# Designing a binder around a loop phenylalanine of an MmcQ/YjbR protein

A phenylalanine in a surface loop marks the site considered here on the target, an MmcQ/YjbR family DNA-binding protein from Chloroflexota. The designed partner is a helical minibinder of 94 residues. All structures and binding outcomes described here are computed predictions, and none comes from an assay.

Target sequence: MQHHLEEVSQELQSLFEIEVLHWPGVTTRQMFGYPSYQVKDRLFAFLVAGDVVLTQLRSADRESLARHHAIQKFKTGERELKYWVRITVKDKRDLGVVMPFVRKSYEIALARALDK

Starting binder sequence: SEEEEEEEEYRGLLGFSLEDIENMFNVSMSSMMEEAKKRGNYEVYNKIKRLHEIAKSPEFKKLPDEEQIKLMFKTYVKAKKLIRKMLEEEEAEQ

Folding the sequences together gives this model.
């Protein structure tokens, strides 16, 4: 039973979690209707409909991703989030292209948590 | 139950930074506004827009972090209920 209106693709979530939940220290929880993923309580990704949102990527990583896949900068009504990027994932091939960048977001989040 | 699911989701927010919570709240509110707009339901769109504007007011931002999180979550729940009612009314009309 869906609890929010923009349905997260069940297939996307399943494929994403098969890889990501094995990474050391990853937790998942629902945040405002979206499955979200953290390491040491630092958010590094979440899923919206058929899209992956990455929250820790620096400019160079976003530019690298943009050379391989279409990206959307995160546009809320308030401000542009400079570490956030939204990527539409249509199929398993797209997910394979995006997954190294999910790993980078995770590694950056982990490094920031450990730098204390 | 729905109340148990909401309470679990709220409790899960309390471990994260206000910045991350606020950013995800804004994503959720914007997504629900866009859903209403896409369906041509401007009454619901405007109600959610107003809820979102109130949640961003300067008076709200003066509150302690936990109170801000609680208000954002309550606002999200109100918007979610508006969307659900809209969808139920559309199904009844078909």
């Amino acid at each position: 039973m869906q609890h929010h209106l923009e349905e997260v693709s069940q297939e996307l979530q399943s494929l994403f979690e098969i890889e990501v939940l094995h990474w050391p220290g990853v937790t998942t929880r629902q945040m405002f209707g979206y499955p979200s993923y953290q390491v040491k309580d630092r958010l590094f990704a979440f899923l919206v409909a058929g899209d992956v949102v990455l929250t820790q990527l620096r400019s160079a990583d976003r530019e690298s991703l943009a050379r391989h896949h279409a990206i959307q900068k995160f546009k809320t009504g308030e401000r542009e989030l400079k570490y956030w990027v939204r990527i539409t994932v249509k199929d398993k091939r797209d997910l394979g292209v995006v997954m190294p960048f999910v790993r980078k977001s995770y590694e950056i989040a982990l490094a920031r948590a450990l730098d204390k | 139950s729905e109340e148990e699911e909401e309470e679990e989701e709220y409790r899960g927010l309390l471990g994260f930074s206000l910045e991350d919570i606020e950013n995800m709240f804004n994503v959720s509110m914007s997504s629900m506004m866009e859903e209403a707009k896409k369906r041509g339901n401007y009454e619901v769109y405007n109600k959610i827009k107003r809820l979102h504007e109130i949640a961003k007011s300067p008076e709200f931002k003066k509150l302690p972090d936990e109170e801000q999180i609680k208000l954002m979550f309550k606002t999200y729940v109100k918007a979610k209920k508006l969307i659900r009612k809209m969808l139920e009314e559309e199904e009844a009309e078909q």

That phenylalanine, the target's Phe32, is initially surrounded by the binder's Leu13, Ile21, Met24, Phe25 and Tyr76. Each trial makes one swap in the binder and is compared with the working design, the best obtained up to that point.

## The second helix at the phenylalanine loop

Trial 1 puts methionine in place of Ser28, which hydrogen-bonds to the backbone of the target's Phe32 and rests against Tyr34. The modelled interface deteriorates sharply. Methionine touches both aromatic residues but cannot replace the hydroxyl's bond, and the binder's Glu9 and Gly12 also lose their hydrogen bonds to Phe32 and Arg29, respectively. Extra nonpolar bulk seems a poor exchange for a short polar link.

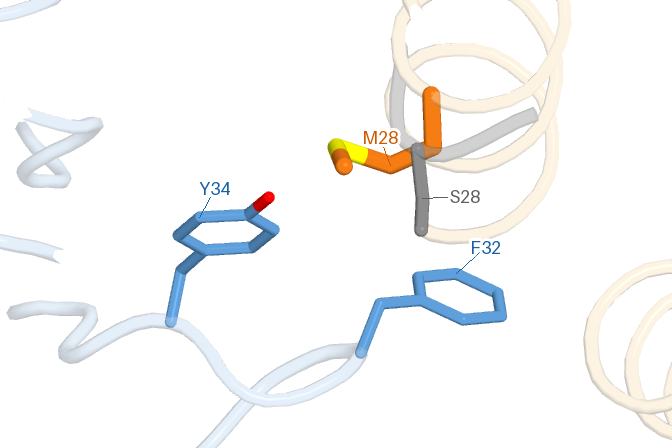
Methionine in place of Ser28 beside Phe32 and Tyr34, with the old side chain gray, the new one orange and target residues blue. Only one of the repeated predictions is pictured each time, with dashes for its possible hydrogen bonds; the discussion ignores those that don't recur across predictions.

Trial 2 tries aspartate in place of the same Ser28. It is strongly disfavored by the calculation. Aspartate hydrogen-bonds to the target's Tyr34, but its position loses the link to the Phe32 backbone and the binder shifts. Polarity alone is apparently insufficient, perhaps because a carboxylate cannot donate a hydrogen bond as serine can.

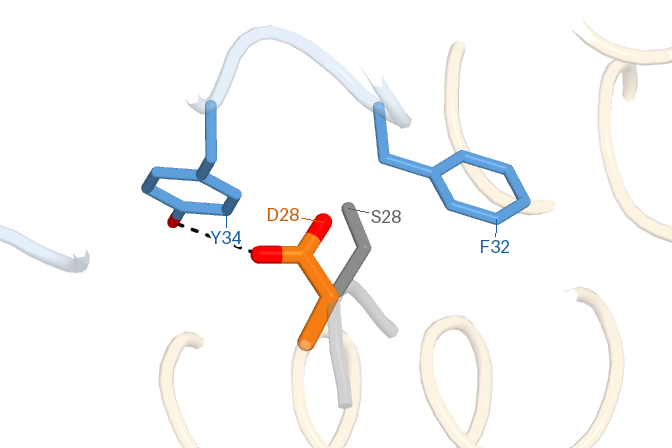
Aspartate in place of Ser28, with target Phe32 and Tyr34.

## The fifth helix and the binder's loop

Trial 3 introduces phenylalanine in place of Leu87, a fifth-helix residue lying against the target's Leu5. The swap is predicted to be neutral. The ring finds no lasting contact, suggesting that the original packing contributes little.

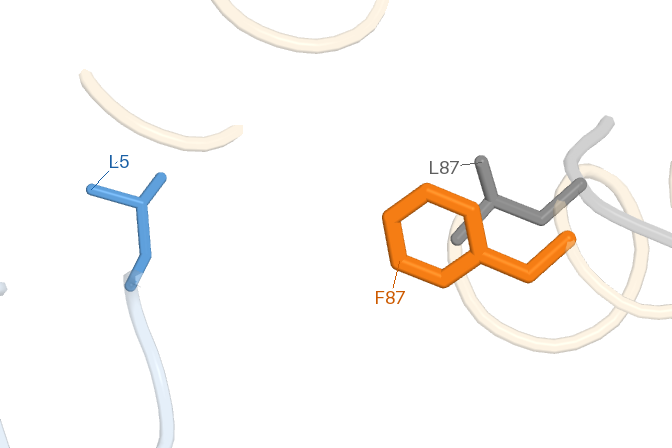
Phenylalanine in place of Leu87, with target Leu5.

Trial 4 places tryptophan in place of Phe16, which sits in the loop after the first helix and touches the target's Arg29, Met31, Gln38 and Asp41. This variant is expected to be a weaker binder. The indole keeps the other partners but trades Asp41 for Leu43, and may be too bulky to settle comfortably against these strands.

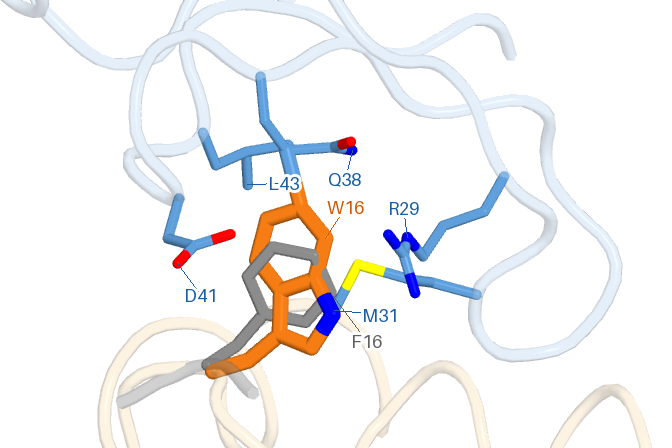
Tryptophan in place of Phe16, with target Arg29, Met31, Gln38, Asp41 and Leu43.

Trial 5 uses threonine in place of Met72, which only grazes the target's Phe32 from the fifth helix. Predicted binding is essentially unchanged. Threonine packs against the ring, while the binder's Ser31 loses a hydrogen bond to the target's Glu6; the differences either cancel or matter little.

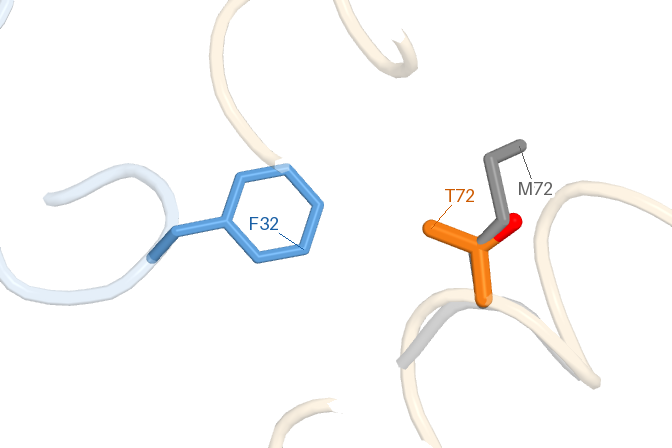
Threonine in place of Met72, with target Phe32.

Trial 6 examines methionine in place of Tyr76, which lies against the target's Phe32 and hydrogen-bonds to the Gly33 backbone. The swap is predicted to be highly deleterious. Methionine still reaches Phe32, but the Gly33 bond disappears, the binder moves, and its Glu9 and Gly12 lose contacts. A new bond from the binder's Lys80 to the Phe32 backbone does not compensate. Tyrosine probably helps position the binder by combining a rigid ring with a hydroxyl.

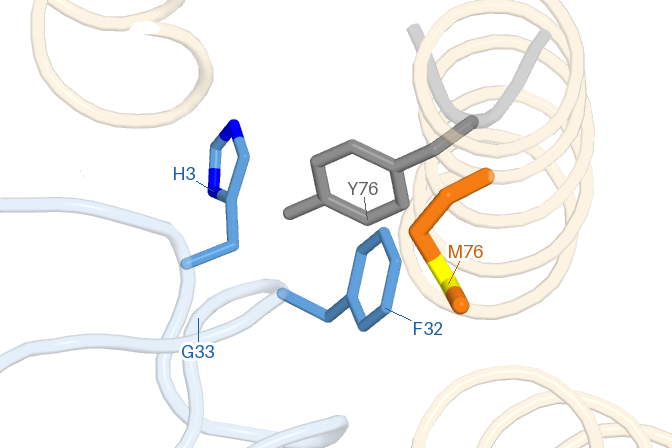
Methionine in place of Tyr76, with target Phe32 and Gly33.

Trial 7 returns to the contact with the target's Leu5, with tyrosine in place of Leu87. The calculation shows no clear preference. Tyrosine packs against His4 and hydrogen-bonds to the backbones of His4 and Leu5, but bonds to this possibly mobile end of the target may be worth little.

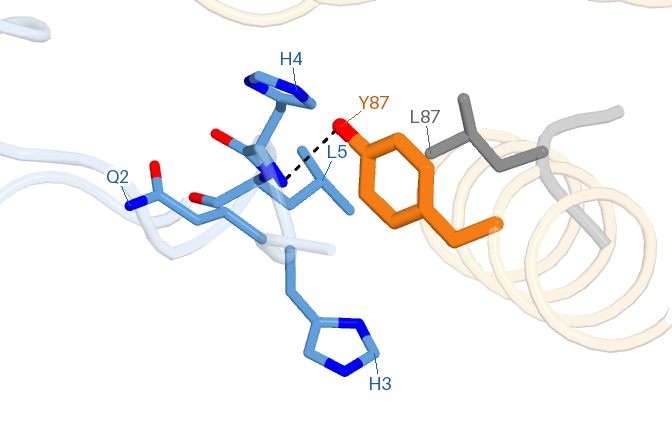
Tyrosine in place of Leu87, with target His4 and Leu5.

Trial 8 sets arginine in place of Lys80, which brushes the target's His3. The modelled interface holds about level. Arginine has no persistent partner. Elsewhere the binder's Glu9 loses its contacts, while its Met24 gains the target's Trp84 and its Ser31 bonds to Tyr34, changes that may offset one another.

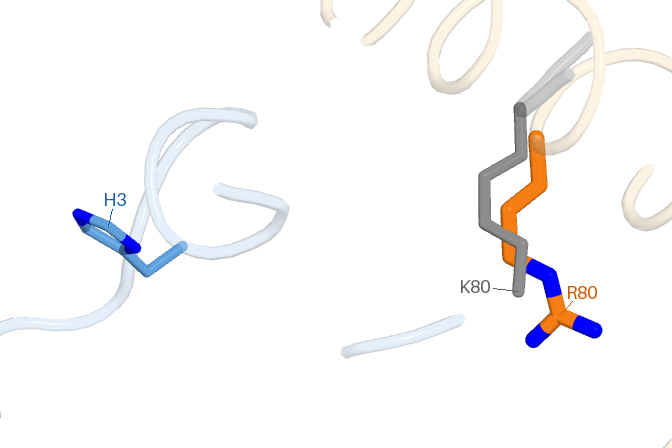
Arginine in place of Lys80, with target His3.

## Along the loop and second helix

Trial 9 has asparagine in place of Ser17, a loop residue without a stable target contact. The swap is favored by the calculation and enters the working design. Asparagine makes no stable contact either, so the contacts do not explain the gain; an effect on loop shape is one possibility.

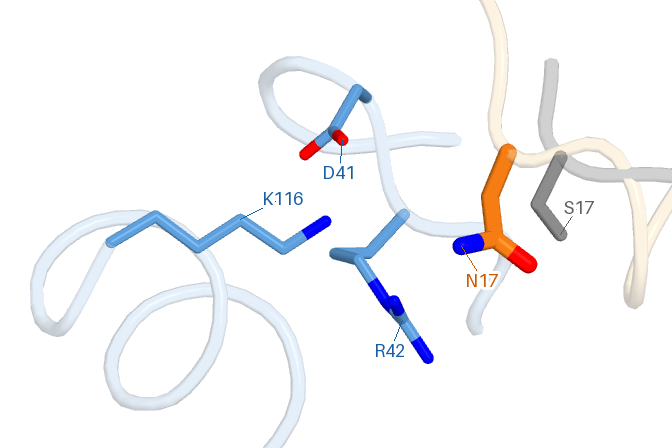
Asparagine in place of Ser17, with target Asp41, Arg42 and Lys116.

Trial 10 puts asparagine in place of Ser30, a second-helix residue that does not consistently reach the target. The predicted effect is neutral. Asparagine likewise stays unengaged, as might be expected of a mild polar exchange outside the contact surface.

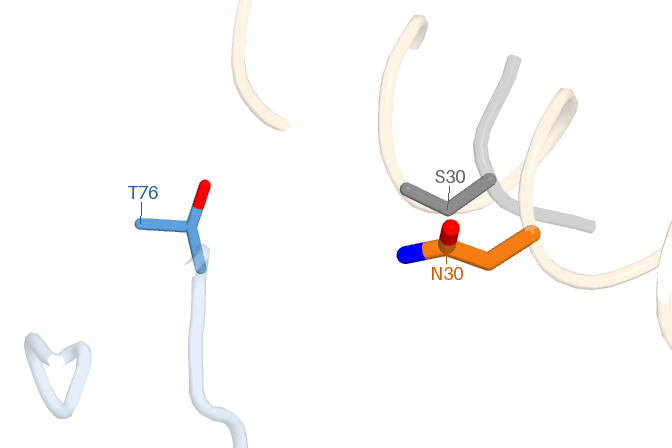
Asparagine in place of Ser30, with target Thr76.

Trial 11 tests leucine in place of Asn23, which rests on the target's Leu81 and Trp84. The modelled interface deteriorates. Leucine keeps both partners, so no lost contact accounts for this. Despite its nonpolar neighbours, the position may suit an amide better than a hydrocarbon.

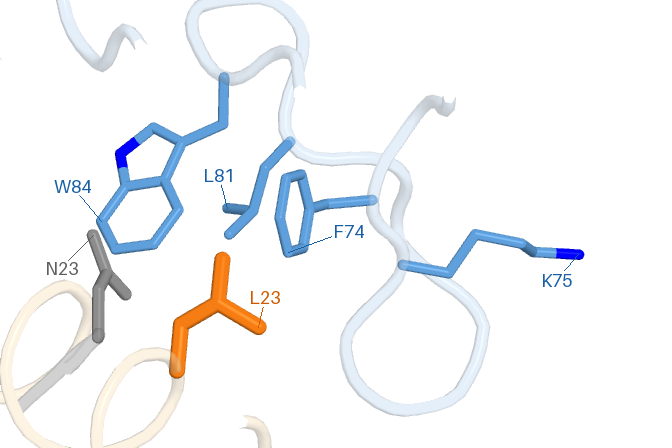
Leucine in place of Asn23, with target Leu81 and Trp84.

Trial 12 brings tyrosine in place of Phe16, which in the working design touches the target's Arg29, Gln38 and Asp41. The variant is expected to bind about as well. Tyrosine retains these partners and adds Met31, but its hydroxyl finds no hydrogen bond, which may be why nothing is gained.

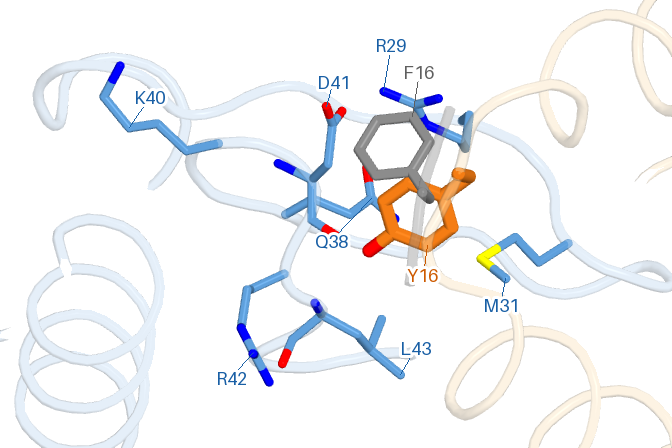
Tyrosine in place of Phe16, with target Arg29, Met31, Gln38 and Asp41.

Trial 13 revisits the contact with the target's Leu81 and Trp84, using serine in place of Asn23. Weaker binding is predicted. The shorter side chain keeps Trp84 but no longer reaches Leu81. Taken with leucine, this suggests that asparagine's reach and polarity both matter.

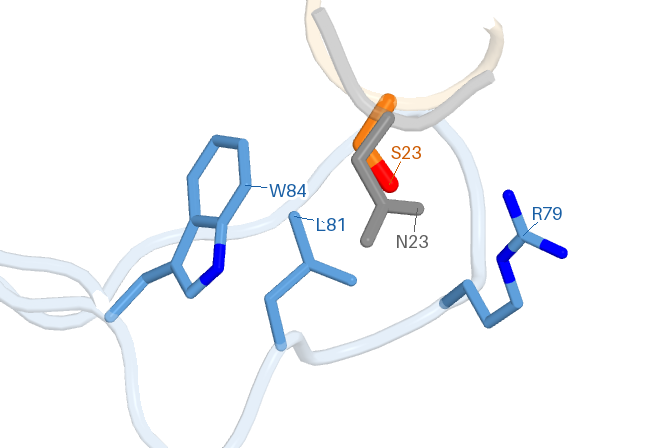
Serine in place of Asn23, with target Leu81 and Trp84.

Trial 14 introduces glutamate in place of Ser28, the partner of the target's Tyr34 and Phe32 backbone. The variant is expected to be a much weaker binder. Glutamate retains only the Tyr34 packing, the binder is displaced, and its Glu9 loses hold of the target loop, although its Glu19 gains a salt bridge to Arg42. Methionine, aspartate and glutamate are all larger than serine and all forfeit its backbone bond, the likely common cause.

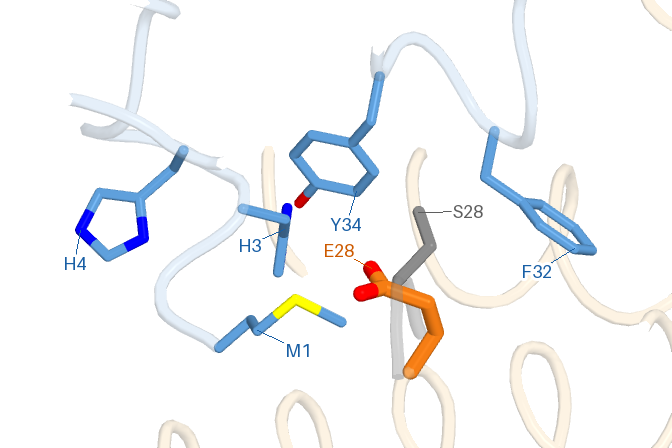
Glutamate in place of Ser28, with target Phe32 and Tyr34.

## The rim and centre of the interface

Trial 15 uses arginine in place of Lys56, on the third helix and without a regular target partner. The calculation is indifferent to the swap. Arginine preserves the charge and also stays out of contact, presumably leaving the interface much as it was.

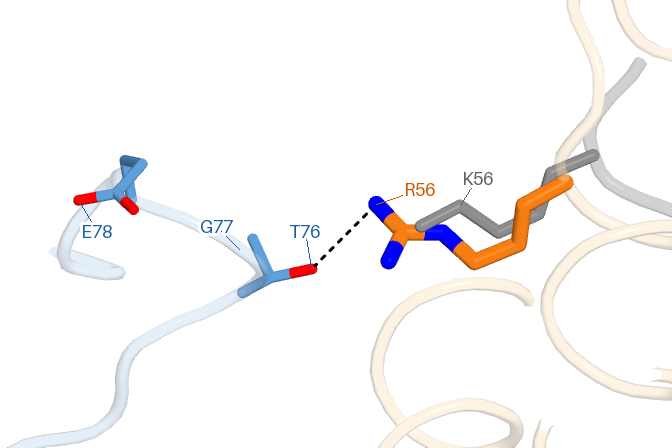
Arginine in place of Lys56, with target Thr76, Gly77 and Glu78.

Trial 16 tries valine in place of Phe16, whose ring lies against the target's Arg29, Gln38 and Asp41. The swap is predicted to be beneficial and joins Asn17 in the working design. Valine touches Arg29, Met31 and Gln38, while the binder's Asn17 now packs against Asp41 and its Ser28 against Phe32. A compact side chain may let the loop sit closer, consistent with tyrosine's lack of effect and tryptophan's penalty.

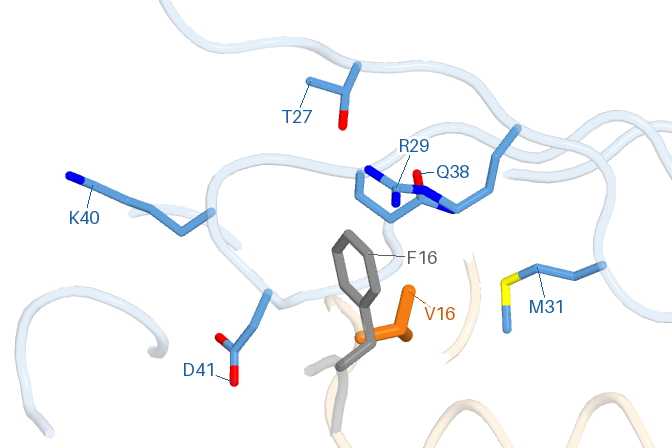
Valine in place of Phe16, with target Arg29, Met31, Gln38 and Asp41.

Trial 17 places valine in place of Phe25, part of the binder's enclosure around the target's Phe32. The modelled interface neither improves nor deteriorates appreciably. Valine still touches Phe32, though the binder's Leu87 loses contact with the target's His4. A smaller nonpolar group seems sufficient here.

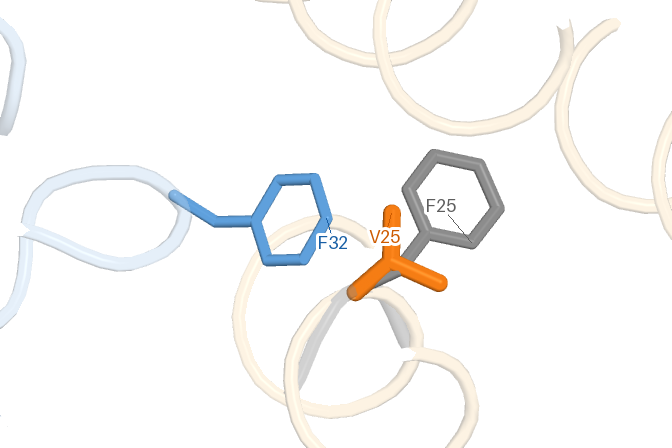
Valine in place of Phe25, with target Phe32.

Trial 18 examines isoleucine in place of Tyr76, again altering the contact with the target's Phe32 and Gly33. The swap is disfavored by the calculation. Isoleucine maintains the Phe32 packing but lacks the Gly33 hydrogen bond, and the binder's Val27 loses the target's Tyr34. As with methionine, nonpolar contact alone appears unable to replace tyrosine.

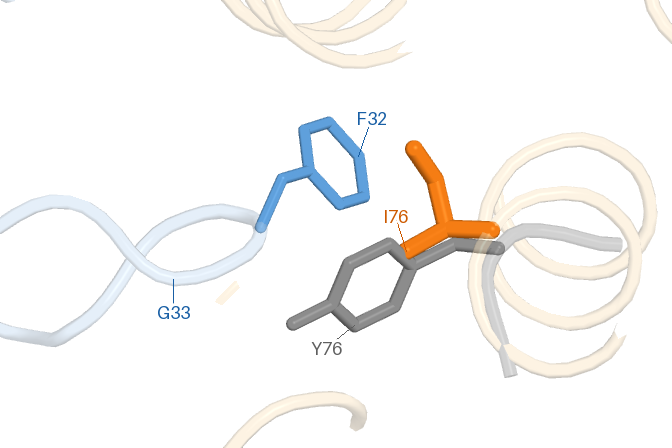
Isoleucine in place of Tyr76, with target Phe32 and Gly33.

Trial 19 sets isoleucine in place of Arg84, which only skims the target's Met1. It is predicted to be neutral. Isoleucine makes no lasting contact and the binder's Asn26 loses the target's Thr76, both apparently peripheral changes.

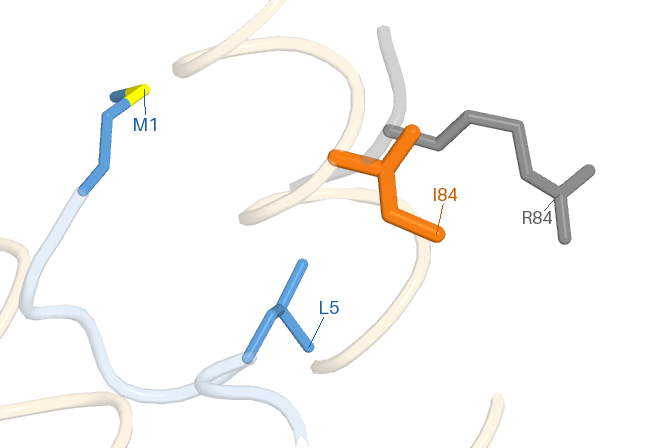
Isoleucine in place of Arg84, with target Met1 and Leu5.

## What the target asks of a binder

The best design carries valine in place of Phe16 and asparagine in place of Ser17. It is expected to be a much stronger binder than the starting design, and its interface is predicted with confidence.

Final binder sequence: SEEEEEEEEYRGLLGVNLEDIENMFNVSMSSMMEEAKKRGNYEVYNKIKRLHEIAKSPEFKKLPDEEQIKLMFKTYVKAKKLIRKMLEEEEAEQ

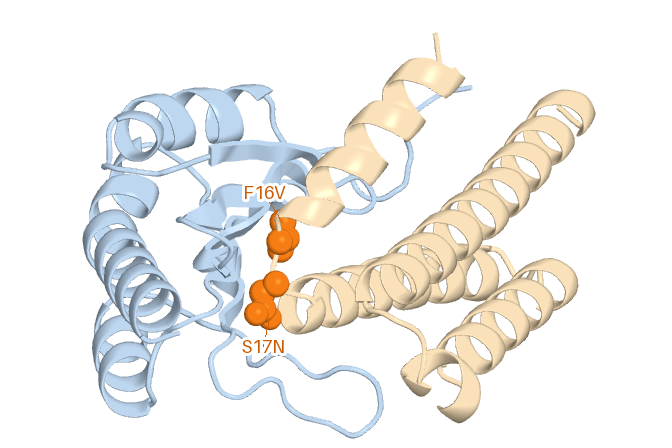
The final complex, with the target pale blue, the binder pale orange and side chains that differ from the start shown as orange spheres.

The predictions favor a nonpolar enclosure for the target's Phe32, secured by hydrogen bonds to the surrounding backbone. The binder's Leu13, Ile21, Met24 and Phe25 supply the packing, with Met24 also reaching Met31, Tyr34, Leu43 and Phe46; of these binder positions only 25 is varied, and it tolerates valine. Binder position 28 calls for serine's small hydroxyl-bearing side chain, bonded to the Phe32 backbone, and position 76 for tyrosine, bonded to the Gly33 backbone.

In the binder's loop, the calculations prefer compact valine at 16 and asparagine at 17, which in the final model touches the target's Asp41 and Arg42 and shares a backbone hydrogen bond with Asp41. Asparagine is also preferred at 23, beside the target's Leu81 and Trp84. The swaps tried at binder positions 30, 56, 72, 80, 84 and 87 make little predicted difference. The choices to avoid, on these predictions, are larger or acidic residues at 28, aliphatic replacements at 76, tryptophan at 16, and leucine or serine at 23.